Designing a nanobody against V-type ATP synthase subunit E

The surface our nanobody covers is a patch of helices on subunit E of a bacterial V-type ATP synthase, where hydrophobic side chains lie among polar and charged ones. Every structure and binding effect I describe is computed, and none is measured.

Here is the target: MTANQDSTEKLREEILTDARTEGEKIIIRARQDAEAFLTNAAAEARGVRQERLDQARAEAARRSALILATVPMEADRFRAARIEALLESVHEEARQRLLAREGFEYNETMIGLASHAIRRMAGTAFTVKCSGMGKPATDNSLADEIASRVGRPVSITVSYEQDTTGDGVVIEDAEAHQIWDNRLLKRLERLWPDLRRQIALGAAFVAETESKGDNP

And here is the starting binder: QVQLQESGGGLVQAGGSLRLSCATSTHLSSIYAMAWFRQAPGKEREFVAVLRFIGGIPDYANSVKNRFTISRDNAKNTVYLQMNSLKPEDTAVYYCAAFLFIEDSLTEESVDNWGQGTQVTVSS

Structure prediction before any mutation:
């Protein structure tokens, strides 16, 4: 049992040591493979997260650029709508004040409009067709007042219109070659395109100044 | 009958400044526009500046643009002409003019009332 038993025991121990060494190598390799798998999965997850963040940043930048590009157009549309509302309000208020004869002396204004037109007309004889005025208590006082303001020798005949003629005066020369229509509502409509431009320019300047003054 | 009274004229050296005033006998709200004209000796009267009270935007002759400023004071029923950087060519009688009625074109022929004029003399 001595020499053969000692040789058998040594061979047994070498086989078991080789098996343990091979087992340890298998475990070490499995741990290395698991670490590589987790490292690769973590890197892939970081890449997916970064790609999603980059997409979100690009979308936010795109939305921001769209908002910034449209803000000036929306502001311009609001200013234009405000100006149009102002213009309609002023036009309607002016019409109503003319109809009500508010804010001016009607007879004095008619004398002024008639004399203003006659100063710009050729000739020396005129007919002034008045609407909305009662015949004066004194004869020819309206004609005399108009002639006085014209500043040259003129002959003026006043006709007091009773029907369908709006407030104002119509001036005709003796041969009716020139007609100057100074009826108030017709005069407003004739002059409105230029008046609206003047009002709009003034309102646009004020709106621009208020917008700049309201900076946060 | 609107009456206009100019003041502020006088003698000034070239490069100097003057302010002309035109006081009206009525509220500016009854006037469509106010203007300044000038007449140099031996020359025709020429447009200088106008202020339409609707919109409040002035207009100027090219020869005075950026040197003259037209303005108003509603409380005083007065229109001003601030004249800066004056030149000998600006020497003239300056007239205030009122346009009582709205017209498409504001020309000398459309003026309803004139002031008496004030002398401005710019020495070399």
């Amino acid at each position: 049992m001595t020499a053969n038993q000692d040789s058998t025991e040594k061979l047994r121990e070498e086989i078991l040591t080789d098996a343990r060494t091979e087992g340890e190598k298998i475990i070490i390799r499995a741990r290395q493979d698991a670490e590589a798998f987790l490292t690769n999965a973590a890197a892939e997850a970081r890449g997916v997260r970064q790609e999603r963040l980059d997409q979100a940043r690009a979308e936010a930048a795109r939305r921001s650029a769209l908002i910034l590009a449209t803000v000036p157009m929306e502001a311009d549309r609001f200013r234009a709508a405000r100006i149009e509302a102002l213009l309609e309000s002023v036009h309607e208020e002016a019409r109503q004040r003319l109809l009500a004869r508010e804010g001016f002396e009607y007879n004095e204004t008619m004398i002024g409009l008639a004399s203003h037109a006659i100063r710009r007309m050729a000739g020396t004889a005129f007919t002034v067709k008045c609407s909305g005025m009662g015949k004066p208590a004194t004869d020819n006082s309206l004609a005399d007042e108009i002639a006085s303001r014209v500043g040259r020798p003129v002959s003026i005949t006043v006709s007091y219109e009773q029907d369908t003629t709006g407030d104002g005066v119509v001036i005709e020369d003796a041969e009716a070659h020139q007609i100057w229509d100074n009826r108030l509502l017709k005069r407003l409509e004739r002059l409105w395109p230029d008046l609206r431009r003047q009002i709009a320019l003034g309102a646009a300047f004020v709106a621009e100044t208020e917008s700049k003054g309201d900076n946060p | 009958q609107v009456q206009l009274q100019e003041s502020g004229g006088g003698l000034v050296q070239a490069g100097g400044s003057l302010r002309l005033s035109c006081a009206t006998s009525t509220h500016l709200s009854s006037i469509y526009a106010m203007a300044w004209f000038r007449q140099a000796p031996g020359k025709e009267r020429e447009f200088v500046a106008v202020l339409r009270f609707i919109g409040g935007i002035p207009d100027y002759a090219n020869s005075v643009k950026n040197r003259f400023t037209i303005s108003r004071d509603n409380a005083k029923n007065t229109v001003y002409l601030q004249m800066n950087s004056l030149k000998p060519e600006d020497t003239a009688v300056y007239y205030c003019a009122a346009f009582l009625f709205i017209e498409d074109s504001l020309t000398e022929e459309s003026v309803d009332n004139w002031g008496q004029g004030t002398q401005v003399t710019v020495s070399s």

Residues are numbered sequentially along each chain, without an antibody scheme. Each design mutates the best binder so far, the incumbent.

At the outset, the binder's CDR3 loop rests F101 against target G112, L113 and H116, and I102 against target L191 and L195. Its E103 and D112 hydrogen-bond to target H116, and D112 also pairs with target R119. From CDR1, Y32 hydrogen-bonds to target Q198, while I54 in CDR2 leans on target I199.

1. The I54M, F101S, I102W variant's affinity is estimated to be far lower than the incumbent's. These mutations alter the packing against target I199, H116 and the leucines all at once. Serine gives up a ring and tryptophan adds bulk, but with no reliable bound structure I cannot assign the blame.

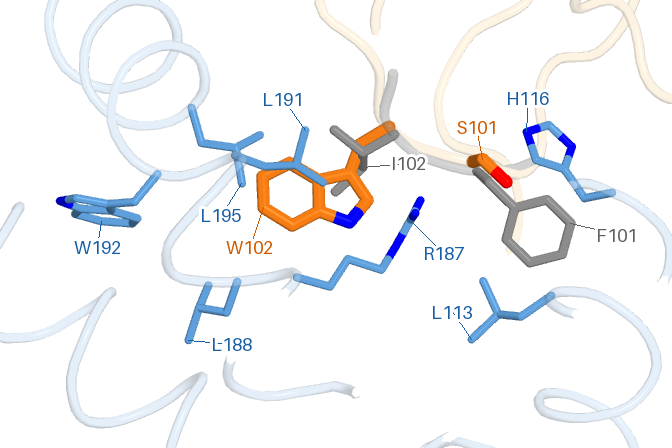
Binder I102W and F101S are overlaid on the earlier pose near target L113, H116, L191 and L195, with old side chains gray, new ones orange and target residues blue. The close-ups each come from a single predicted structure, whose polar contacts are dashed; only those that persist from model to model count as bonds in the text.

2. F101D leaves the binder's predicted hold about as it was, so the incumbent stays. Aspartate keeps contact with target H116, gives up G112 and L113, and forms a salt bridge with R187. Nearby, binder E103 and D104 gain salt bridges, while I102 loses its backbone hydrogen bond to target R187 and E103 leaves target H116. Charge pairing may make up for the lost contacts.

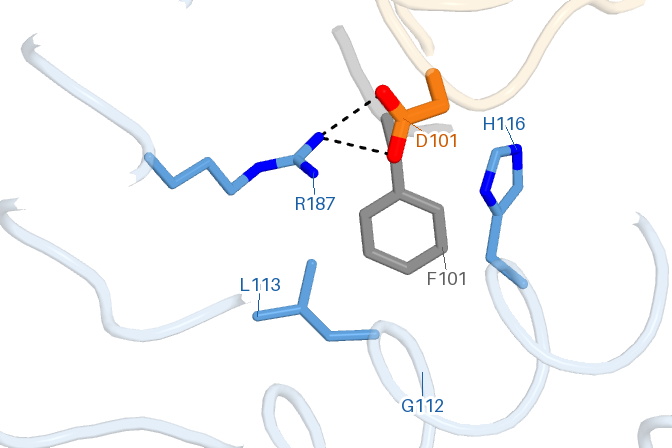
Binder F101D is shown with target G112, L113, H116 and R187.

3. With I57L, modelled binding strength seems level with the incumbent's, and we keep isoleucine. This CDR2 residue goes from grazing target G202 to grazing F205. The pose shifts, and target R120 trades hydrogen bonds to the backbone of binder E109 and S110 for a salt bridge with E103, apparently an even exchange.

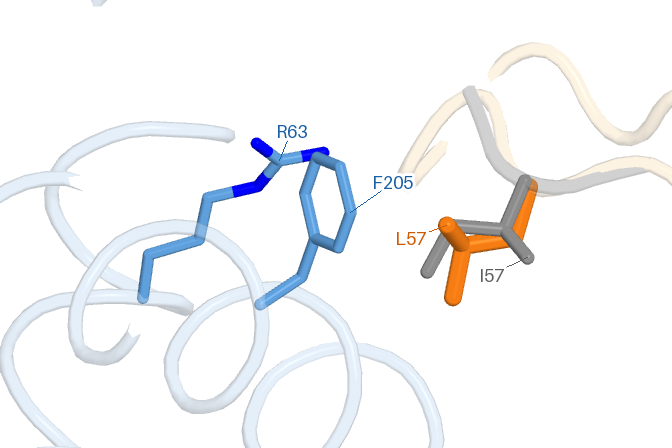
Binder I57L appears near target R63 and F205, with the old binder overlaid on the new pose.

4. My guess from the prediction is that F101H, E103S and V111I together weaken binding greatly. No trustworthy pose emerges. Binder V111 only brushes target R120 in the incumbent, so I suspect the other two mutations, which both change side chains lying against target H116.

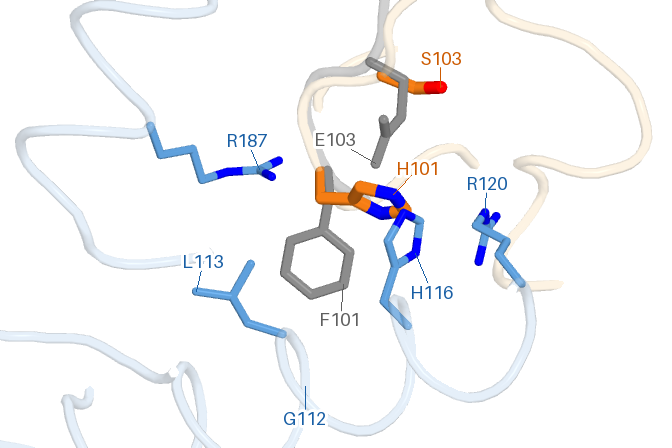
Binder F101H and E103S are overlaid on the earlier pose near target G112, L113, H116 and R120.

5. The computed affinity conferred by I102K trails the incumbent's by a wide margin. Although the variant cannot be placed with confidence, here a single mutation is responsible. Isoleucine lies against target L191 and L195, and a lysine would probably bury a positive charge there, close to target R187.

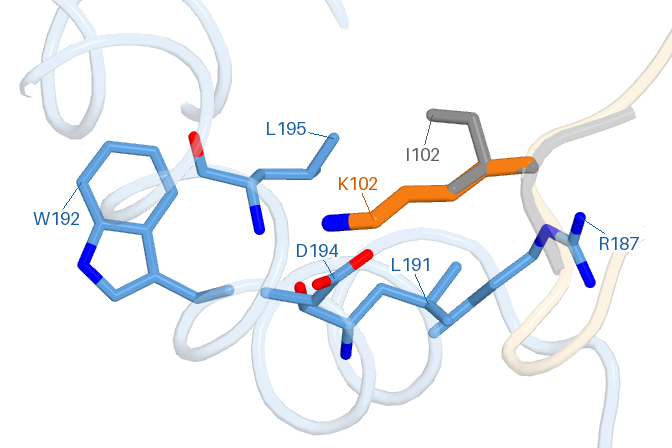
Binder I102K is overlaid on the earlier pose among target R187, L191, W192, D194 and L195.

6. For Y32L, F101L and D112P, affinity is estimated to be far below the incumbent's. Leucine cannot make tyrosine's hydrogen bond to target Q198, proline has no charge for target R119, and the ring against target H116 disappears. Any of these could matter, and the pose is too uncertain to say which.

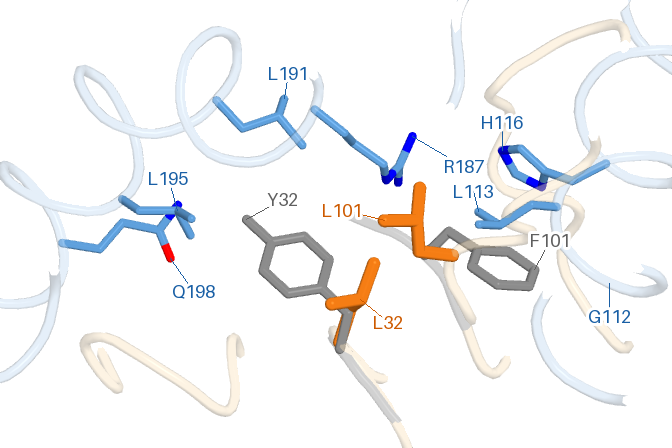
Binder F101L and Y32L are overlaid on the earlier pose near target L113, H116, L195 and Q198.

7. F101Q with E103H leaves the predicted hold much looser, with no dependable pose. As in design 4, both of these partners of target H116 change. Losing the ring and the acid together may be too costly on a surface bordered by arginines.

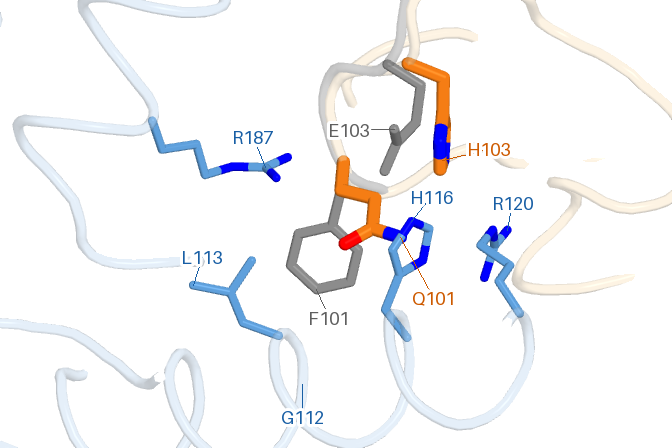
Binder F101Q and E103H are overlaid on the earlier pose beside target L113, H116, R120 and R187.

8. Modelled binding for Y32E, I54L and E109D seems far weaker than for the incumbent. The original residues meet target Q198, I199 and R120, respectively, and the new contacts are unresolved. Tyrosine to glutamate is the sharpest chemical change, but nothing isolates its effect.

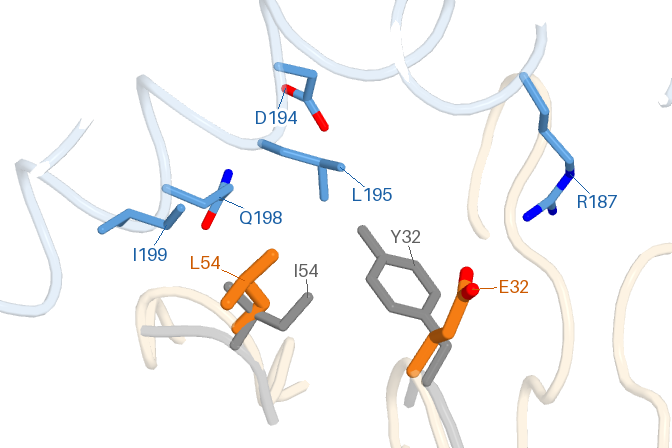
Binder I54L and Y32E are shown with target D194, L195, Q198 and I199.

9. Going by the prediction, my guess is that G55S strengthens binding greatly, and it becomes the incumbent. Glycine in CDR2 only skims target Q198 and G202, whereas serine settles against Q198, plausibly filling a small gap. Target R120 also switches from the backbone of binder E109 and S110 to E103, but that same switch brings no gain in design 3, which points toward the new packing.

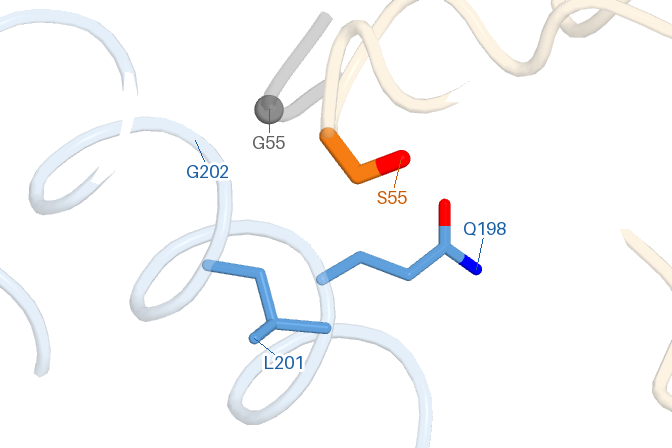
Binder G55S is shown with target Q198, L201 and G202.

10. The expected affinity conferred by I102P and V111A exceeds the incumbent's, and both carry forward. Proline retains the backbone hydrogen bond to target R187 and the packing against L195, though it lets go of L191. Alanine, like valine, hardly reaches target R119, while binder E103 gains a salt bridge with target R190. Proline may steady the loop while staying nonpolar, but I cannot separate the two mutations.

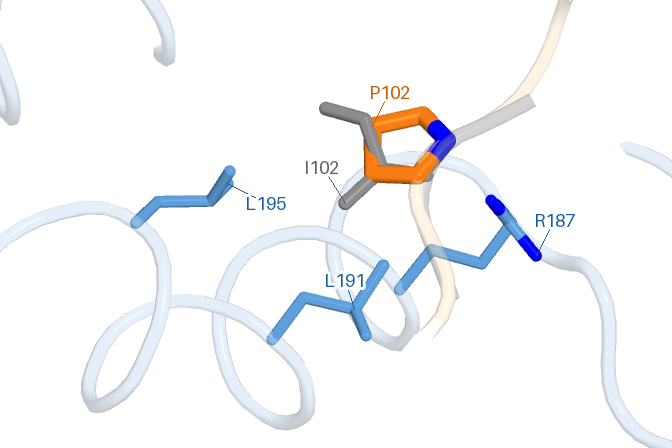
Binder I102P is shown with target R187, L191 and L195.

11. The F101D, P102G, A111Y variant's affinity is estimated to be far lower than the incumbent's, and its placement is uncertain. F101D alone is tolerated in the starting binder, so suspicion falls on the others or on the combination. Glycine may slacken the loop and uncover target L195, and tyrosine may crowd target R119.

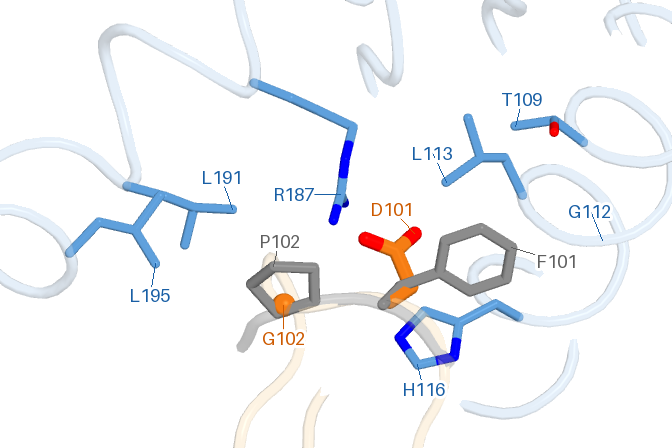
Binder F101D and P102G are overlaid on the earlier pose near target L113, H116, R187 and L195.

12. D104P, S105D and E109A leave the predicted hold tighter, giving us a new incumbent. Binder D104 sits near target D194, a like charge, and proline removes that acid while packing against target L191. Binder position 105 loses its faint contact with target R120, and 109 stays marginal. The backbone of binder A111 gains a hydrogen bond to target R119, while E103 loses its bridge to target R190. D104P offers the likeliest explanation, though it is never tested alone.

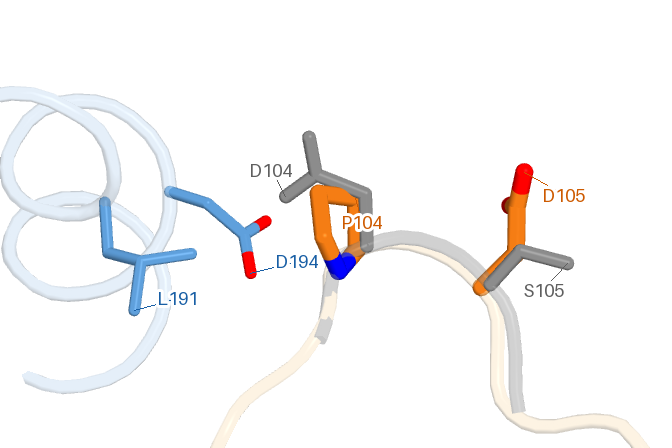
Binder D104P and S105D are shown with target L191 and D194.

13. With P58A and S110D, computed binding strength seems level with the incumbent's, and neither is kept. Position 58 in CDR2 makes no lasting target contact either way. Binder D110 turns serine's glancing contacts into packing against target H116 and R120, with a salt bridge to R120. However, binder A111 loses its hydrogen bond to target R119, perhaps cancelling the gain.

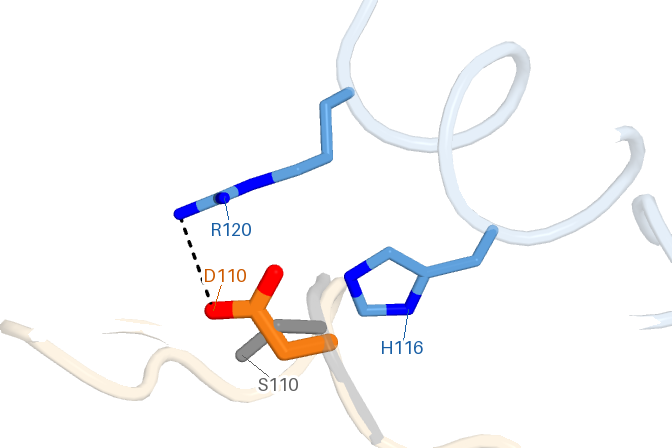
Binder S110D is shown with target H116 and R120.

14. My guess for S110D alone, again from prediction, is that it leaves binding about unchanged, so the incumbent stands. Aspartate makes the same contacts, and the backbone of binder D105 now bonds to target R120. Yet binder A111 and D112 lose their hydrogen bonds to target R119 and H116, respectively. A new salt bridge can apparently cost its neighbours as much as it earns.

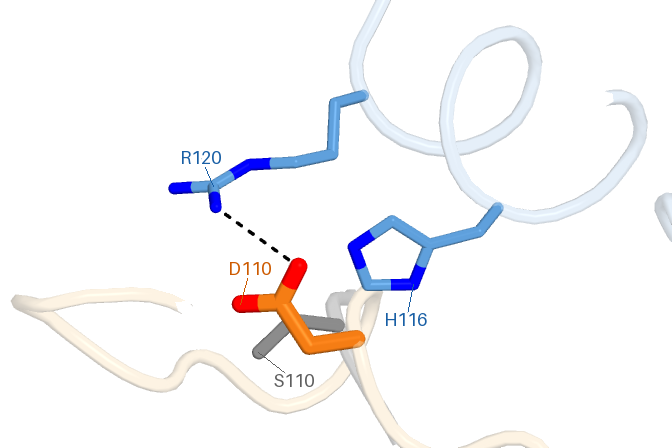
Binder S110D, as a single mutation, appears beside target H116 and R120.

15. The predicted affinity conferred by S55F and E103V falls far short of the incumbent's. Valine cannot reproduce glutamate's hydrogen bond to target H116 or its salt bridges with R120 and R187, and phenylalanine may be too large beside target Q198. Without a credible pose, both explanations remain open.

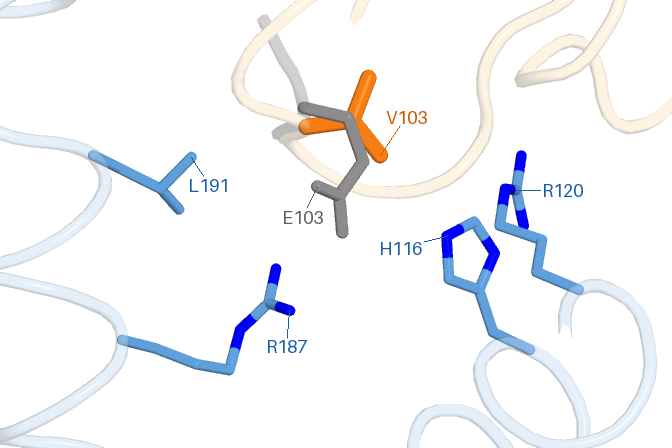
Binder E103V is shown with target H116, R120, R187 and L191.

16. For I54R with A109E, affinity is estimated to be far below the incumbent's, and the bound arrangement is unclear. Earlier incumbents tolerate glutamate at binder position 109, so I suspect the arginine. It puts a long, charged side chain where isoleucine nestles against target Q198 and I199.

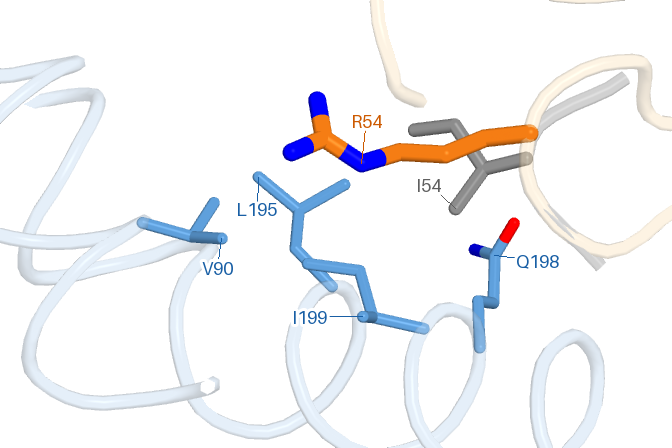
Binder I54R is overlaid on the earlier pose near target V90, L195, Q198 and I199.

The best binder overall is design 12, which carries G55S, I102P, D104P, S105D, E109A and V111A. It is predicted to bind far better than the start, through a confidently modelled interface.

Here is its sequence: QVQLQESGGGLVQAGGSLRLSCATSTHLSSIYAMAWFRQAPGKEREFVAVLRFISGIPDYANSVKNRFTISRDNAKNTVYLQMNSLKPEDTAVYYCAAFLFPEPDLTEASADNWGQGTQVTVSS

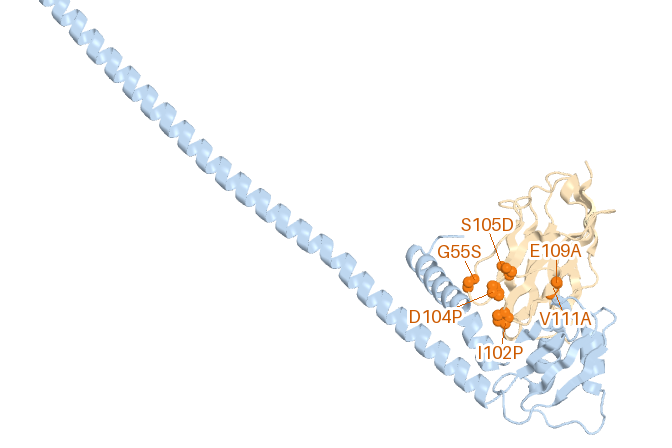
The final complex shows the target in pale blue and the binder in pale orange, with side chains that differ from the start as orange spheres.

So what does this target want? Around target H116 and its neighbouring arginines, the predictions favor acids at binder positions 103 and 112, alongside F101, for which aspartate is an even trade in the starting binder. Over target L191 and L195, they favor compact nonpolar residues, here prolines at binder positions 102 and 104. At target Q198 and I199, they favor the binder's hydrogen-bonding Y32, hydrophobic I54 and small S55, the clearest single gain.

The predictions argue against lysine at binder position 102 and offer no reward for an extra acid at 110. More tentatively, since these mutations come in groups, they suggest avoiding charge at 54, bulk at 55, loss of the acid at 103, and an acid at 104 facing target D194.